# Side-chain preferences of an antibody Fv against a DUF1398 protein

The target is a DUF1398 domain-containing protein with this sequence: MNPSVLNDCLARALAGAMTFPETIERMIADGVERYDADLALLQMRHYGPDGGAHTEEIPLPRAPAVAAEFSAEGVKGAIASIQRREIGYPEFLRRIMAAGAAAYSVYLNGRKAIYFGRCGDFHVEPFPPPADLRGGNP

Its site combines helices and loops, with a small, alanine-rich hydrophobic patch bordered by glutamates and arginines. The binder is an antibody Fv, which starts as: VH: QVQLQESGPGLVKPSQTLSLTCSFSGFSLTADGVYVGWIRQPSGKGLEWLAYIFANDFKLYNPSLKSRLTISKDTSKNQVSLKITSVTAADTAVYFCARGRFTRVSYWGQGTLVTVSS VL: DIQMTQSTSSLSASVGDRVTITCRASQRISELLAWYQQKPGKAVKLLIYYASKLQSGVPSRFSGSGSGTDYTLTISSLQQEDFATYFCQQNYGGTYTFGQGTKLEIK

Predicted structure:
């Protein structure tokens, strides 16, 4: 894993210069197998299959407090909005924090993300279907 | 209604710095994923992307020209500026300002011609 | 650096024809490709984004397809107003390179 590549991925995602599928493809190419976001600390941790790890800060202005109650509906709503390209990654983070997500983990080989609340509530979100389907993002 | 208007010198001498300004209305450069930037077209040739600046001040430059380019914004004036140093005849082109969000560059100015000549 | 190649620089066609314009990327670009229309004296117009999504206000006779490195723009029934130059453009990896353009001319 190259820290410069991972830092560039986050910077582009925060600017809206890179989508989630692009981010996943670049992370896989850089040898990432999974990553965690800690939304209380605003930190992201990337892990490789060889035990290598990389931690970086998430520079999120005006981050809300993580709500005490976890709303899976709120998290799913934010996911739908970013998938429809109605919001960017910073607003996505603000919305899931307001919906009670304290952390999430993304599993590149397992093709899913798991969002966690402050009391151990969670929501599992599978990745969208692979782009091998013709017209896969209409 | 979104509008973008380019302003430039028309004529620049070789080795000087070319300065361009884009004045825009109908939107603010504040929303996630929104960017404004510059594309140029030499006469009878294709389009060449130069630089974009994002609402959060993140900047992307064409790598082949990066050492000569500086993009900046003035949010209070709704303006984006581009400087190109050490110009040559190869920099003669129509310069377009454009606004996009995420993968879509939906709004383009009419373009301004800049000629590099002695 | 990602290069976009439109191998046909000029194409002649008649009103009513089905027209296909092709674009090849020097590497896979994950469908992050757009098609633009340029006419003299007019602002450049976005037609298709994300390889196949139709921009609002663009007639349904325009469509895009492709994946990997090979992409196409199709006009199903050419109209008089469709004679223009067409550019593909990728926005993968933080660069925004254009194809050379394909000029569509009246036959």
């Amino acid at each position: 894993m190259n820290p410069s590549v991972l830092n560039d991925c986050l910077a582009r995602a925060l600017a809206g210069a890179m989508t989630f599928p692009e981010t996943i493809e670049r992370m896989i190419a850089d040898g990432v197998e999974r990553y965690d976001a800690d939304l209380a600390l605003l930190q992201m941790r990337h892990y490789g299959p060889d035990g290598g790890a990389h931690t970086e800060e998430i520079p999120l202005p005006r981050a809300p407090a993580v709500a005490a109650e976890f709303s899976a509906e709120g998290v799913k709503g934010a996911i739908a909005s970013i998938q429809r390209r109605e919001i960017g990654y910073p607003e996505f983070l603000r919305r899931i924090m307001a919906a009670g997500a304290a952390a999430y983990s993304v599993y590149l080989n397992g093709r899913k993300a798991i969002y966690f609340g402050r009391c151990g509530d969670f929501h599992v979100e599978p990745f969208p279907p692979p782009a091998d389907l013709r017209g896969g993002n209409p | 209604q979104v509008q973008l208007q380019e302003s430039g010198p028309g004529l620049v001498k070789p080795s000087q710095t070319l300065s361009l300004t884009c004045s825009f209305s109908g939107f603010s450069l504040t929303a996630d994923g929104v960017y404004v930037g510059w594309i140029r077209q030499p006469s009878g040739k294709g389009l060449e992307w130069l630089a974009y600046i994002f609402a959060n001040d993140f900047k992307l430059y064409n790598p082949s020209l990066k050492s000569r380019l500086t993009i900046s914004k003035d949010t209070s004036k709704n303006q984006v500026s581009l400087k190109i140093t050490s110009v040559t005849a190869a920099d003669t082109a129509v310069y377009f300002c454009a606004r996009g969000r995420f993968t879509r560059v939906s709004y383009w100015g009419q373009g301004t011609l800049v000629t590099v000549s002695s | 650096d990602i290069q976009m190649t439109q191998s046909t620089s000029s194409l002649s066609a008649s009103v009513g024809d089905r027209v296909t314009i092709t674009c090849r990327a020097s590497q896979r670009i994950s469908e992050l490709l757009a098609w633009y229309q340029q006419k003299p004296g007019k602002a450049v117009k976005l037609l298709i984004y994300y390889a196949s999504k139709l921009q609002s206000g663009v007639p349904s006779r325009f469509s895009g397809s492709g994946s990997g490195t090979d992409y196409t723009l199709t006009i199903s029934s050419l109209q008089q107003e469709d004679f223009a130059t067409y550019f593909c453009q990728q926005n993968y990896g933080g660069t925004y390179t254009f194809g050379q353009g394909t000029k569509l001319e009246i036959k």

Numbering is sequential along each chain, and binder residues are labelled heavy or light. All structures and binding outcomes here are computed, not measured. Each trial is compared with its parent, the best design so far.

## Heavy F54I and light Y96V

Heavy F54 in CDR-H2 rests on target A15 and A17, while light Y96 in CDR-L3 grazes A17. Replacing them with isoleucine and valine is expected to reduce affinity greatly. No reliable pose emerges, so lost aromatic cover of the alanines is only a possible cause.

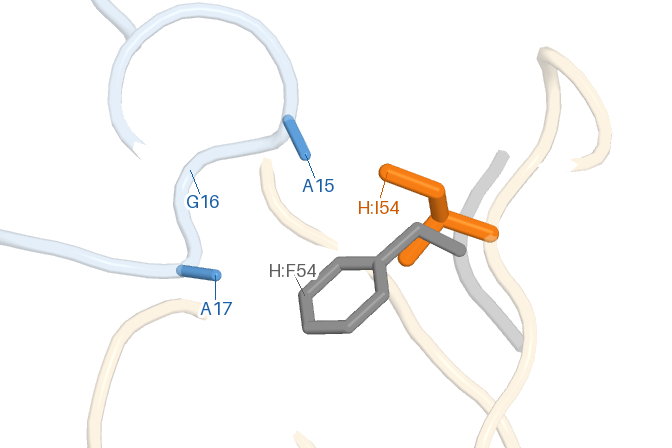
Heavy F54I overlaid on the parent's pose near target A15 and A17, with the old side chain gray, the new orange and target residues blue. Only one of the repeated predictions is pictured each time, with dashes for its possible hydrogen bonds; only those that persist from model to model count as bonds in the text.

## Heavy D32E and light G93D

Heavy D32 in CDR-H1 lies against target P90 and hydrogen-bonds to the E91 backbone; light G93 in CDR-L3 skims target R12, E22 and R26. Substituting glutamate and aspartate, respectively, is predicted to be strongly deleterious. Heavy E32 adds a salt bridge to target R94, but light D93 only brushes R26, heavy F102 loses target R85, and light K53 nears the like-charged target R134. A carboxylate near target E22 may be repelled, shifting the Fv.

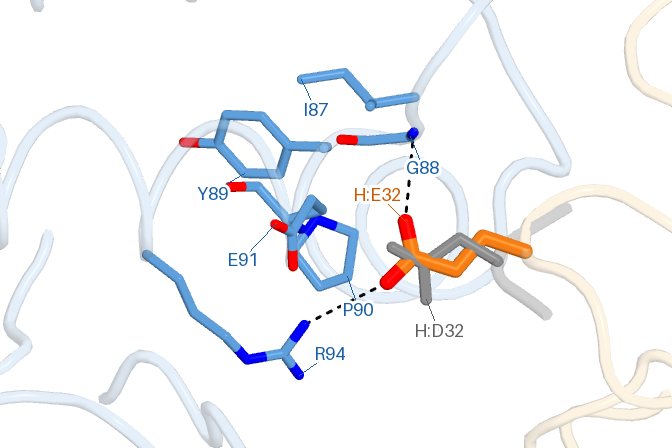
Heavy D32E beside target P90, E91 and R94.

## Heavy N56W and F102Y

Heavy N56 in CDR-H2 contacts target A15, and heavy F102 in CDR-H3 sits against target G16, R85, I87 and G88. With tryptophan and tyrosine in their places, the variant is expected to be a much weaker binder. Its pose is uncertain, although both residues grow and crowding is plausible.

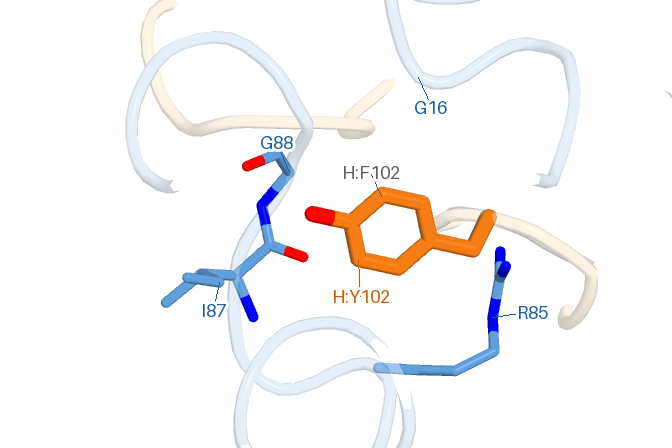
Heavy F102Y overlaid on the parent's pose near target G16, R85, I87 and G88.

## Heavy R101L and F102Y

The same tyrosine substitution now accompanies leucine in place of heavy R101, which only grazes target E86. A large reduction in affinity is predicted. Heavy L101 makes no stable contact; heavy Y102 hydrogen-bonds to the target G88 backbone but leaves R85, and heavy D32 loses its backbone bond. Accommodating the hydroxyl may disturb neighbouring contacts, though neither trial isolates it.

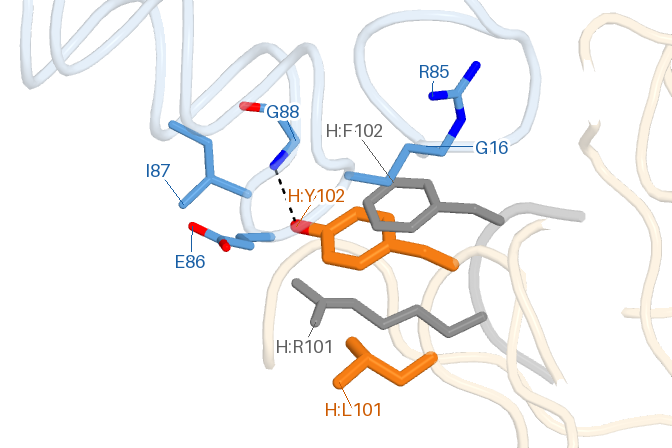
Heavy R101L and F102Y beside target G16 and R85 to G88.

## Heavy D32E and V105T

Heavy D32, on target P90 and E91, again becomes glutamate, while heavy V105 in CDR-H3, without a stable target contact, becomes threonine. The pair is expected to enhance affinity and is carried forward. Heavy E32 keeps the old contacts and bridges to target R94, despite approaching the negative charge of E91; heavy T105 stays off the target. The contrast suggests that light G93D was the earlier liability.

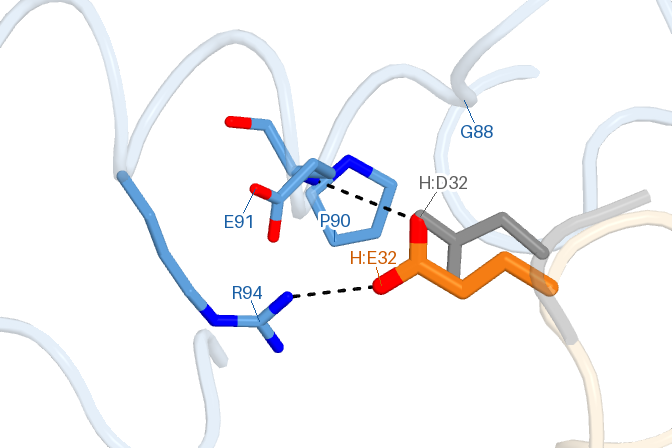
Heavy D32E with target G88, P90, E91 and R94.

## Heavy E32L and F58Y

Leucine replaces heavy E32, the partner of target P90, E91 and R94, and tyrosine replaces heavy F58, which covers target A11, R12 and A15 from CDR-H2. This is predicted to be highly deleterious, and no dependable pose results. Leucine cannot make the carboxylate's polar contacts, and a hydroxyl may suit the alanine patch poorly; either could be responsible.

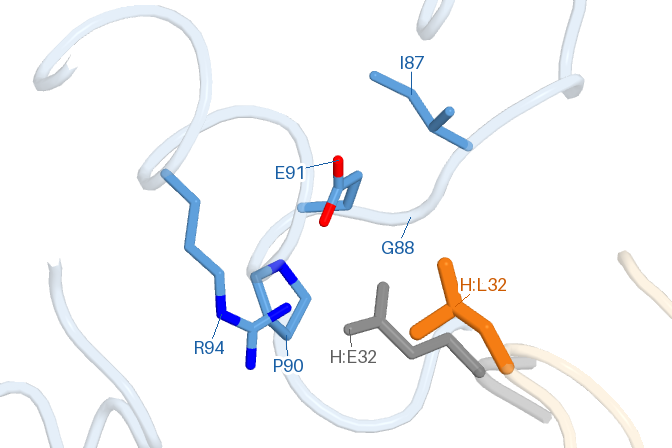
Heavy E32L overlaid on the parent's pose near target P90, E91 and R94.

## Heavy E32D and light Y96R

Heavy E32, bridged to target R94, reverts to aspartate, and light Y96, at the edge of target A17, becomes arginine. The predicted effect is neutral, so the parent stays. Heavy D32 now reaches R94 too, and light R96 remains peripheral. Either acid apparently serves, so the earlier gain cannot be assigned to glutamate alone.

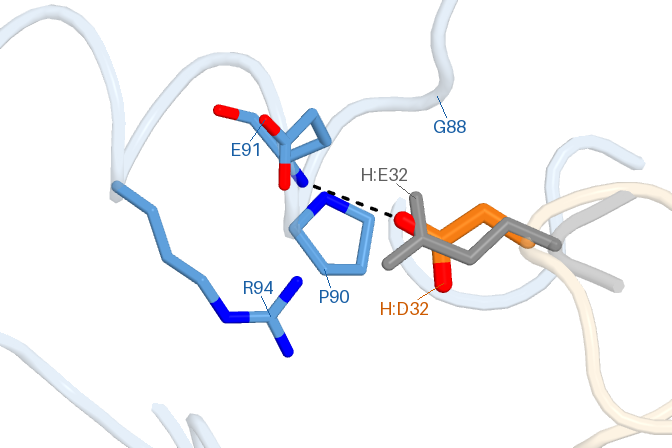
Heavy E32D beside target P90, E91 and R94.

## Light S30K and G93R

In the parent, light S30 in CDR-L1 hydrogen-bonds to target E25, and the light G93 backbone to target E22. Making both basic is expected to reduce affinity sharply. Both new side chains form salt bridges with E25 and the backbone bond survives, but light L32 loses target T19. Exposed salt bridges may repay too little for disturbed packing.

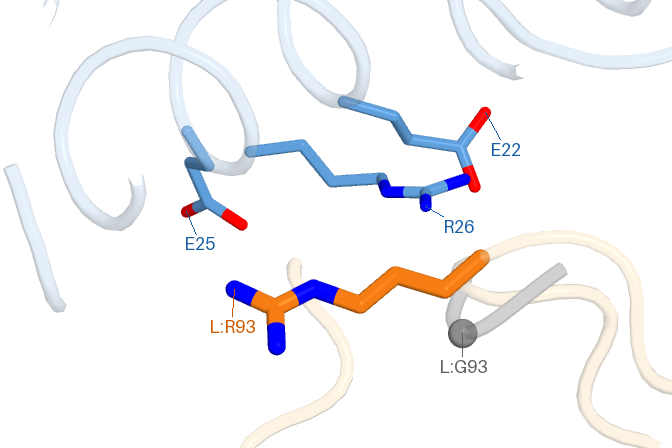
Light G93R beside target E22, E25 and R26.

## Light Y50M and Y92F

Light Y50 in CDR-L2 lies against target R85 and hydrogen-bonds to it; light Y92 in CDR-L3 rests on target E22 and bonds to E25. Changing them to methionine and phenylalanine is predicted to be neutral, and the parent is retained. Both keep their packing without the hydrogen bonds, which therefore seem to contribute little.

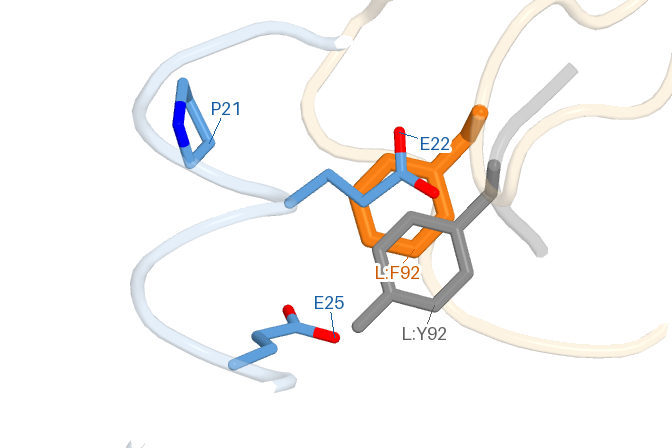
Light Y92F beside target P21, E22 and E25.

## Light S30T and Y92N

Light S30 and Y92, both hydrogen-bonded to target E25, become threonine and asparagine. The variant is expected to be a stronger binder and becomes the parent. Both bonds disappear, and light T30 settles against target E22 while light N92 scarcely reaches it. Threonine's methyl group may fit better here than the ring, but the contacts do not clearly explain the gain.

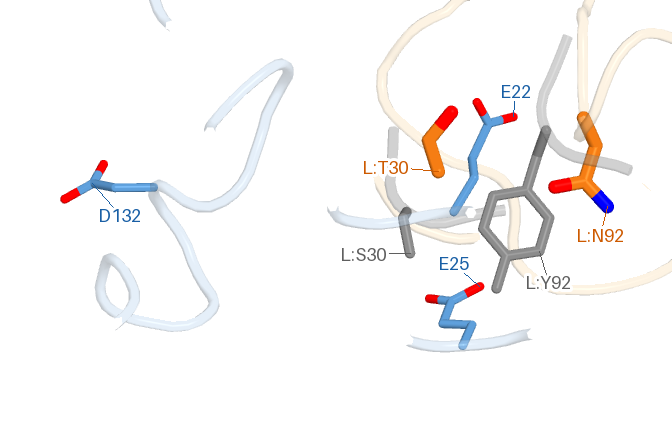
Light S30T and Y92N with target E22, E25 and D132.

## Light N92H and G94Y

Light N92 brushes target E22, and nearby light G94 skims target R12 and A17. Introducing histidine and tyrosine is predicted to be strongly deleterious. Yet contacts grow: light H92 presses on E22, and light Y94 lies against target R12 and R26, hydrogen-bonding to the latter. The loop may need glycine's flexibility or small size.

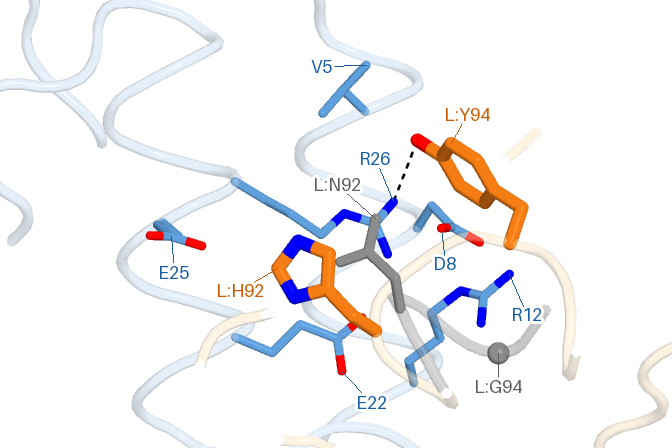
Light N92H and G94Y near target R12, E22 and R26, with the parent overlaid on the new pose.

## Heavy E32N and G33F

Asparagine replaces heavy E32, removing the charge paired with target R94, and phenylalanine replaces heavy G33, which lightly touches target A15 and G16. A far weaker binder is expected. Without a trustworthy pose, the lost salt bridge and a ring crowding the target backbone both remain possible causes.

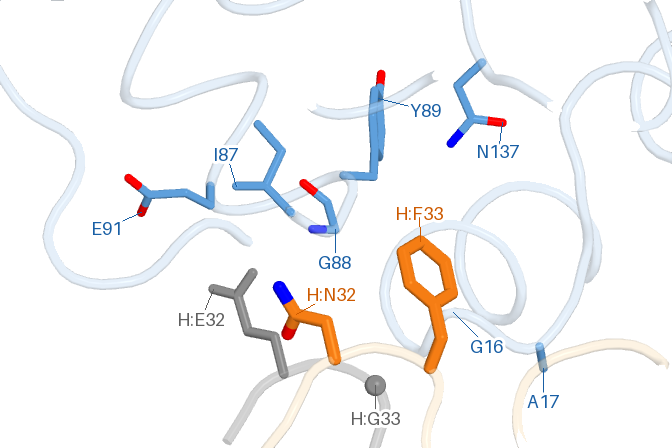
Heavy E32N and G33F with target G16, A17, Y89 and E91.

## Heavy A31T and T103K

Heavy A31 in CDR-H1 has no persistent target contact, and heavy T103 in CDR-H3 just reaches target G16, A17 and R85. Substituting threonine and lysine is predicted to be beneficial, and both are kept. Heavy K103 hydrogen-bonds to the A17 backbone and forms a salt bridge with target E22. Light L32 also gains E22, and heavy E32 escapes the nearby charge of target E91. Because heavy T31 stays off the target, lysine is the likelier contributor.

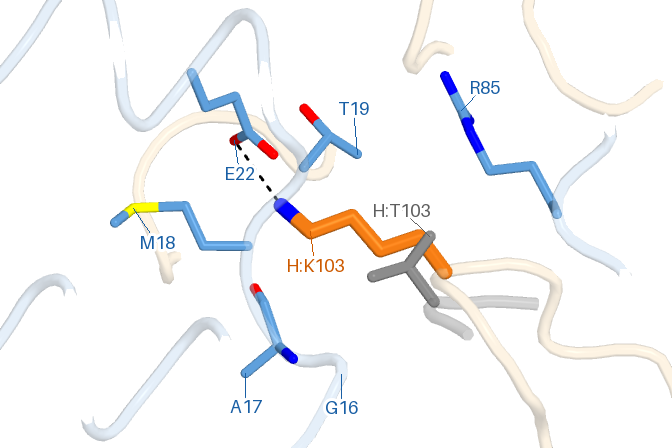
Heavy T103K beside target A17 and E22.

## Heavy L60W and K103Y

Heavy L60 in CDR-H2, marginally touching target R12 and A17, becomes tryptophan, while heavy K103, linking target A17 and E22, becomes tyrosine. Affinity is expected to fall steeply. Heavy W60 meets R12, and heavy Y103 contacts R85 and the target loop from G16 to T19, with backbone hydrogen bonds. However, target E22 loses its salt bridge and its contact with light L32, suggesting that added bulk cannot replace this pairing.

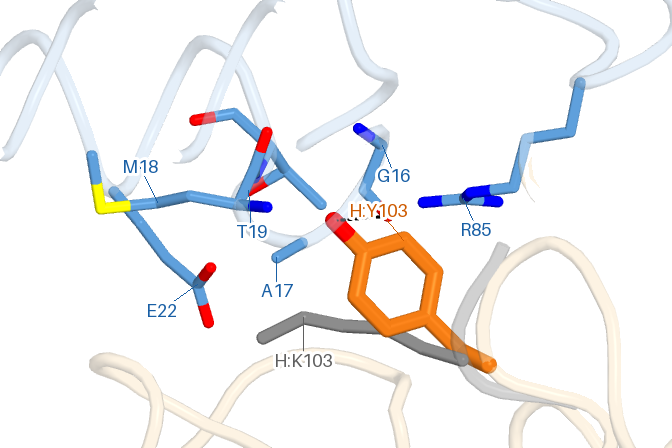
Heavy K103Y beside target G16 to T19, E22 and R85.

## The resulting design and the target's preferences

The best design carries heavy A31T, D32E, T103K and V105T with light S30T and Y92N. It has a confidently modelled interface and is expected to be a much stronger binder than the start: VH: QVQLQESGPGLVKPSQTLSLTCSFSGFSLTTEGVYVGWIRQPSGKGLEWLAYIFANDFKLYNPSLKSRLTISKDTSKNQVSLKITSVTAADTAVYFCARGRFKRTSYWGQGTLVTVSS VL: DIQMTQSTSSLSASVGDRVTITCRASQRITELLAWYQQKPGKAVKLLIYYASKLQSGVPSRFSGSGSGTDYTLTISSLQQEDFATYFCQQNNGGTYTFGQGTKLEIK

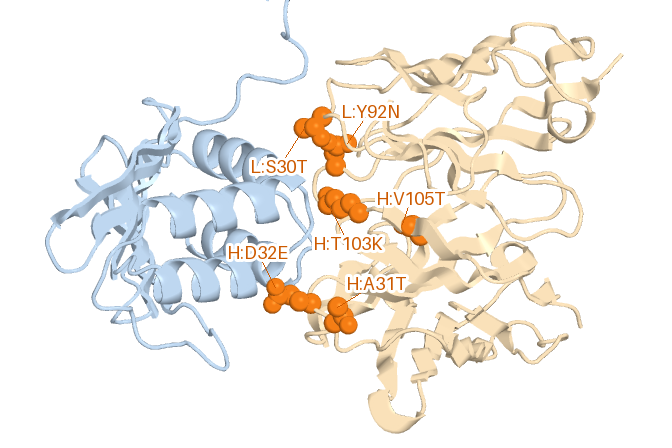
The whole complex, with the target pale blue, the binder pale orange and side chains that differ from the start as orange spheres.

The predictions favor an aromatic core: heavy F54 and F58, with N56 alongside, over the target's alanine patch, and heavy F102 against target G16, R85, I87 and G88. Around it they favor complementary charges, with an acid at heavy 32 for target R94 and lysine at heavy 103 for target E22. Light R28 and E31 add modelled salt bridges to target D132 and R85, and light L32 covers target T19 and E22, though none of these is varied.

Light 50 and 92 appear to tolerate losing their hydrogen bonds, and threonine at light 30 paired with asparagine at 92 is preferred. Since all substitutions come in pairs, warnings about single positions are inferences. With that limit, the predictions argue against replacing the glycines at heavy 33 and light 93 and 94, adding hydroxyls to the core phenylalanines, or removing the charge at heavy 32 or 103, even when a replacement makes more contacts.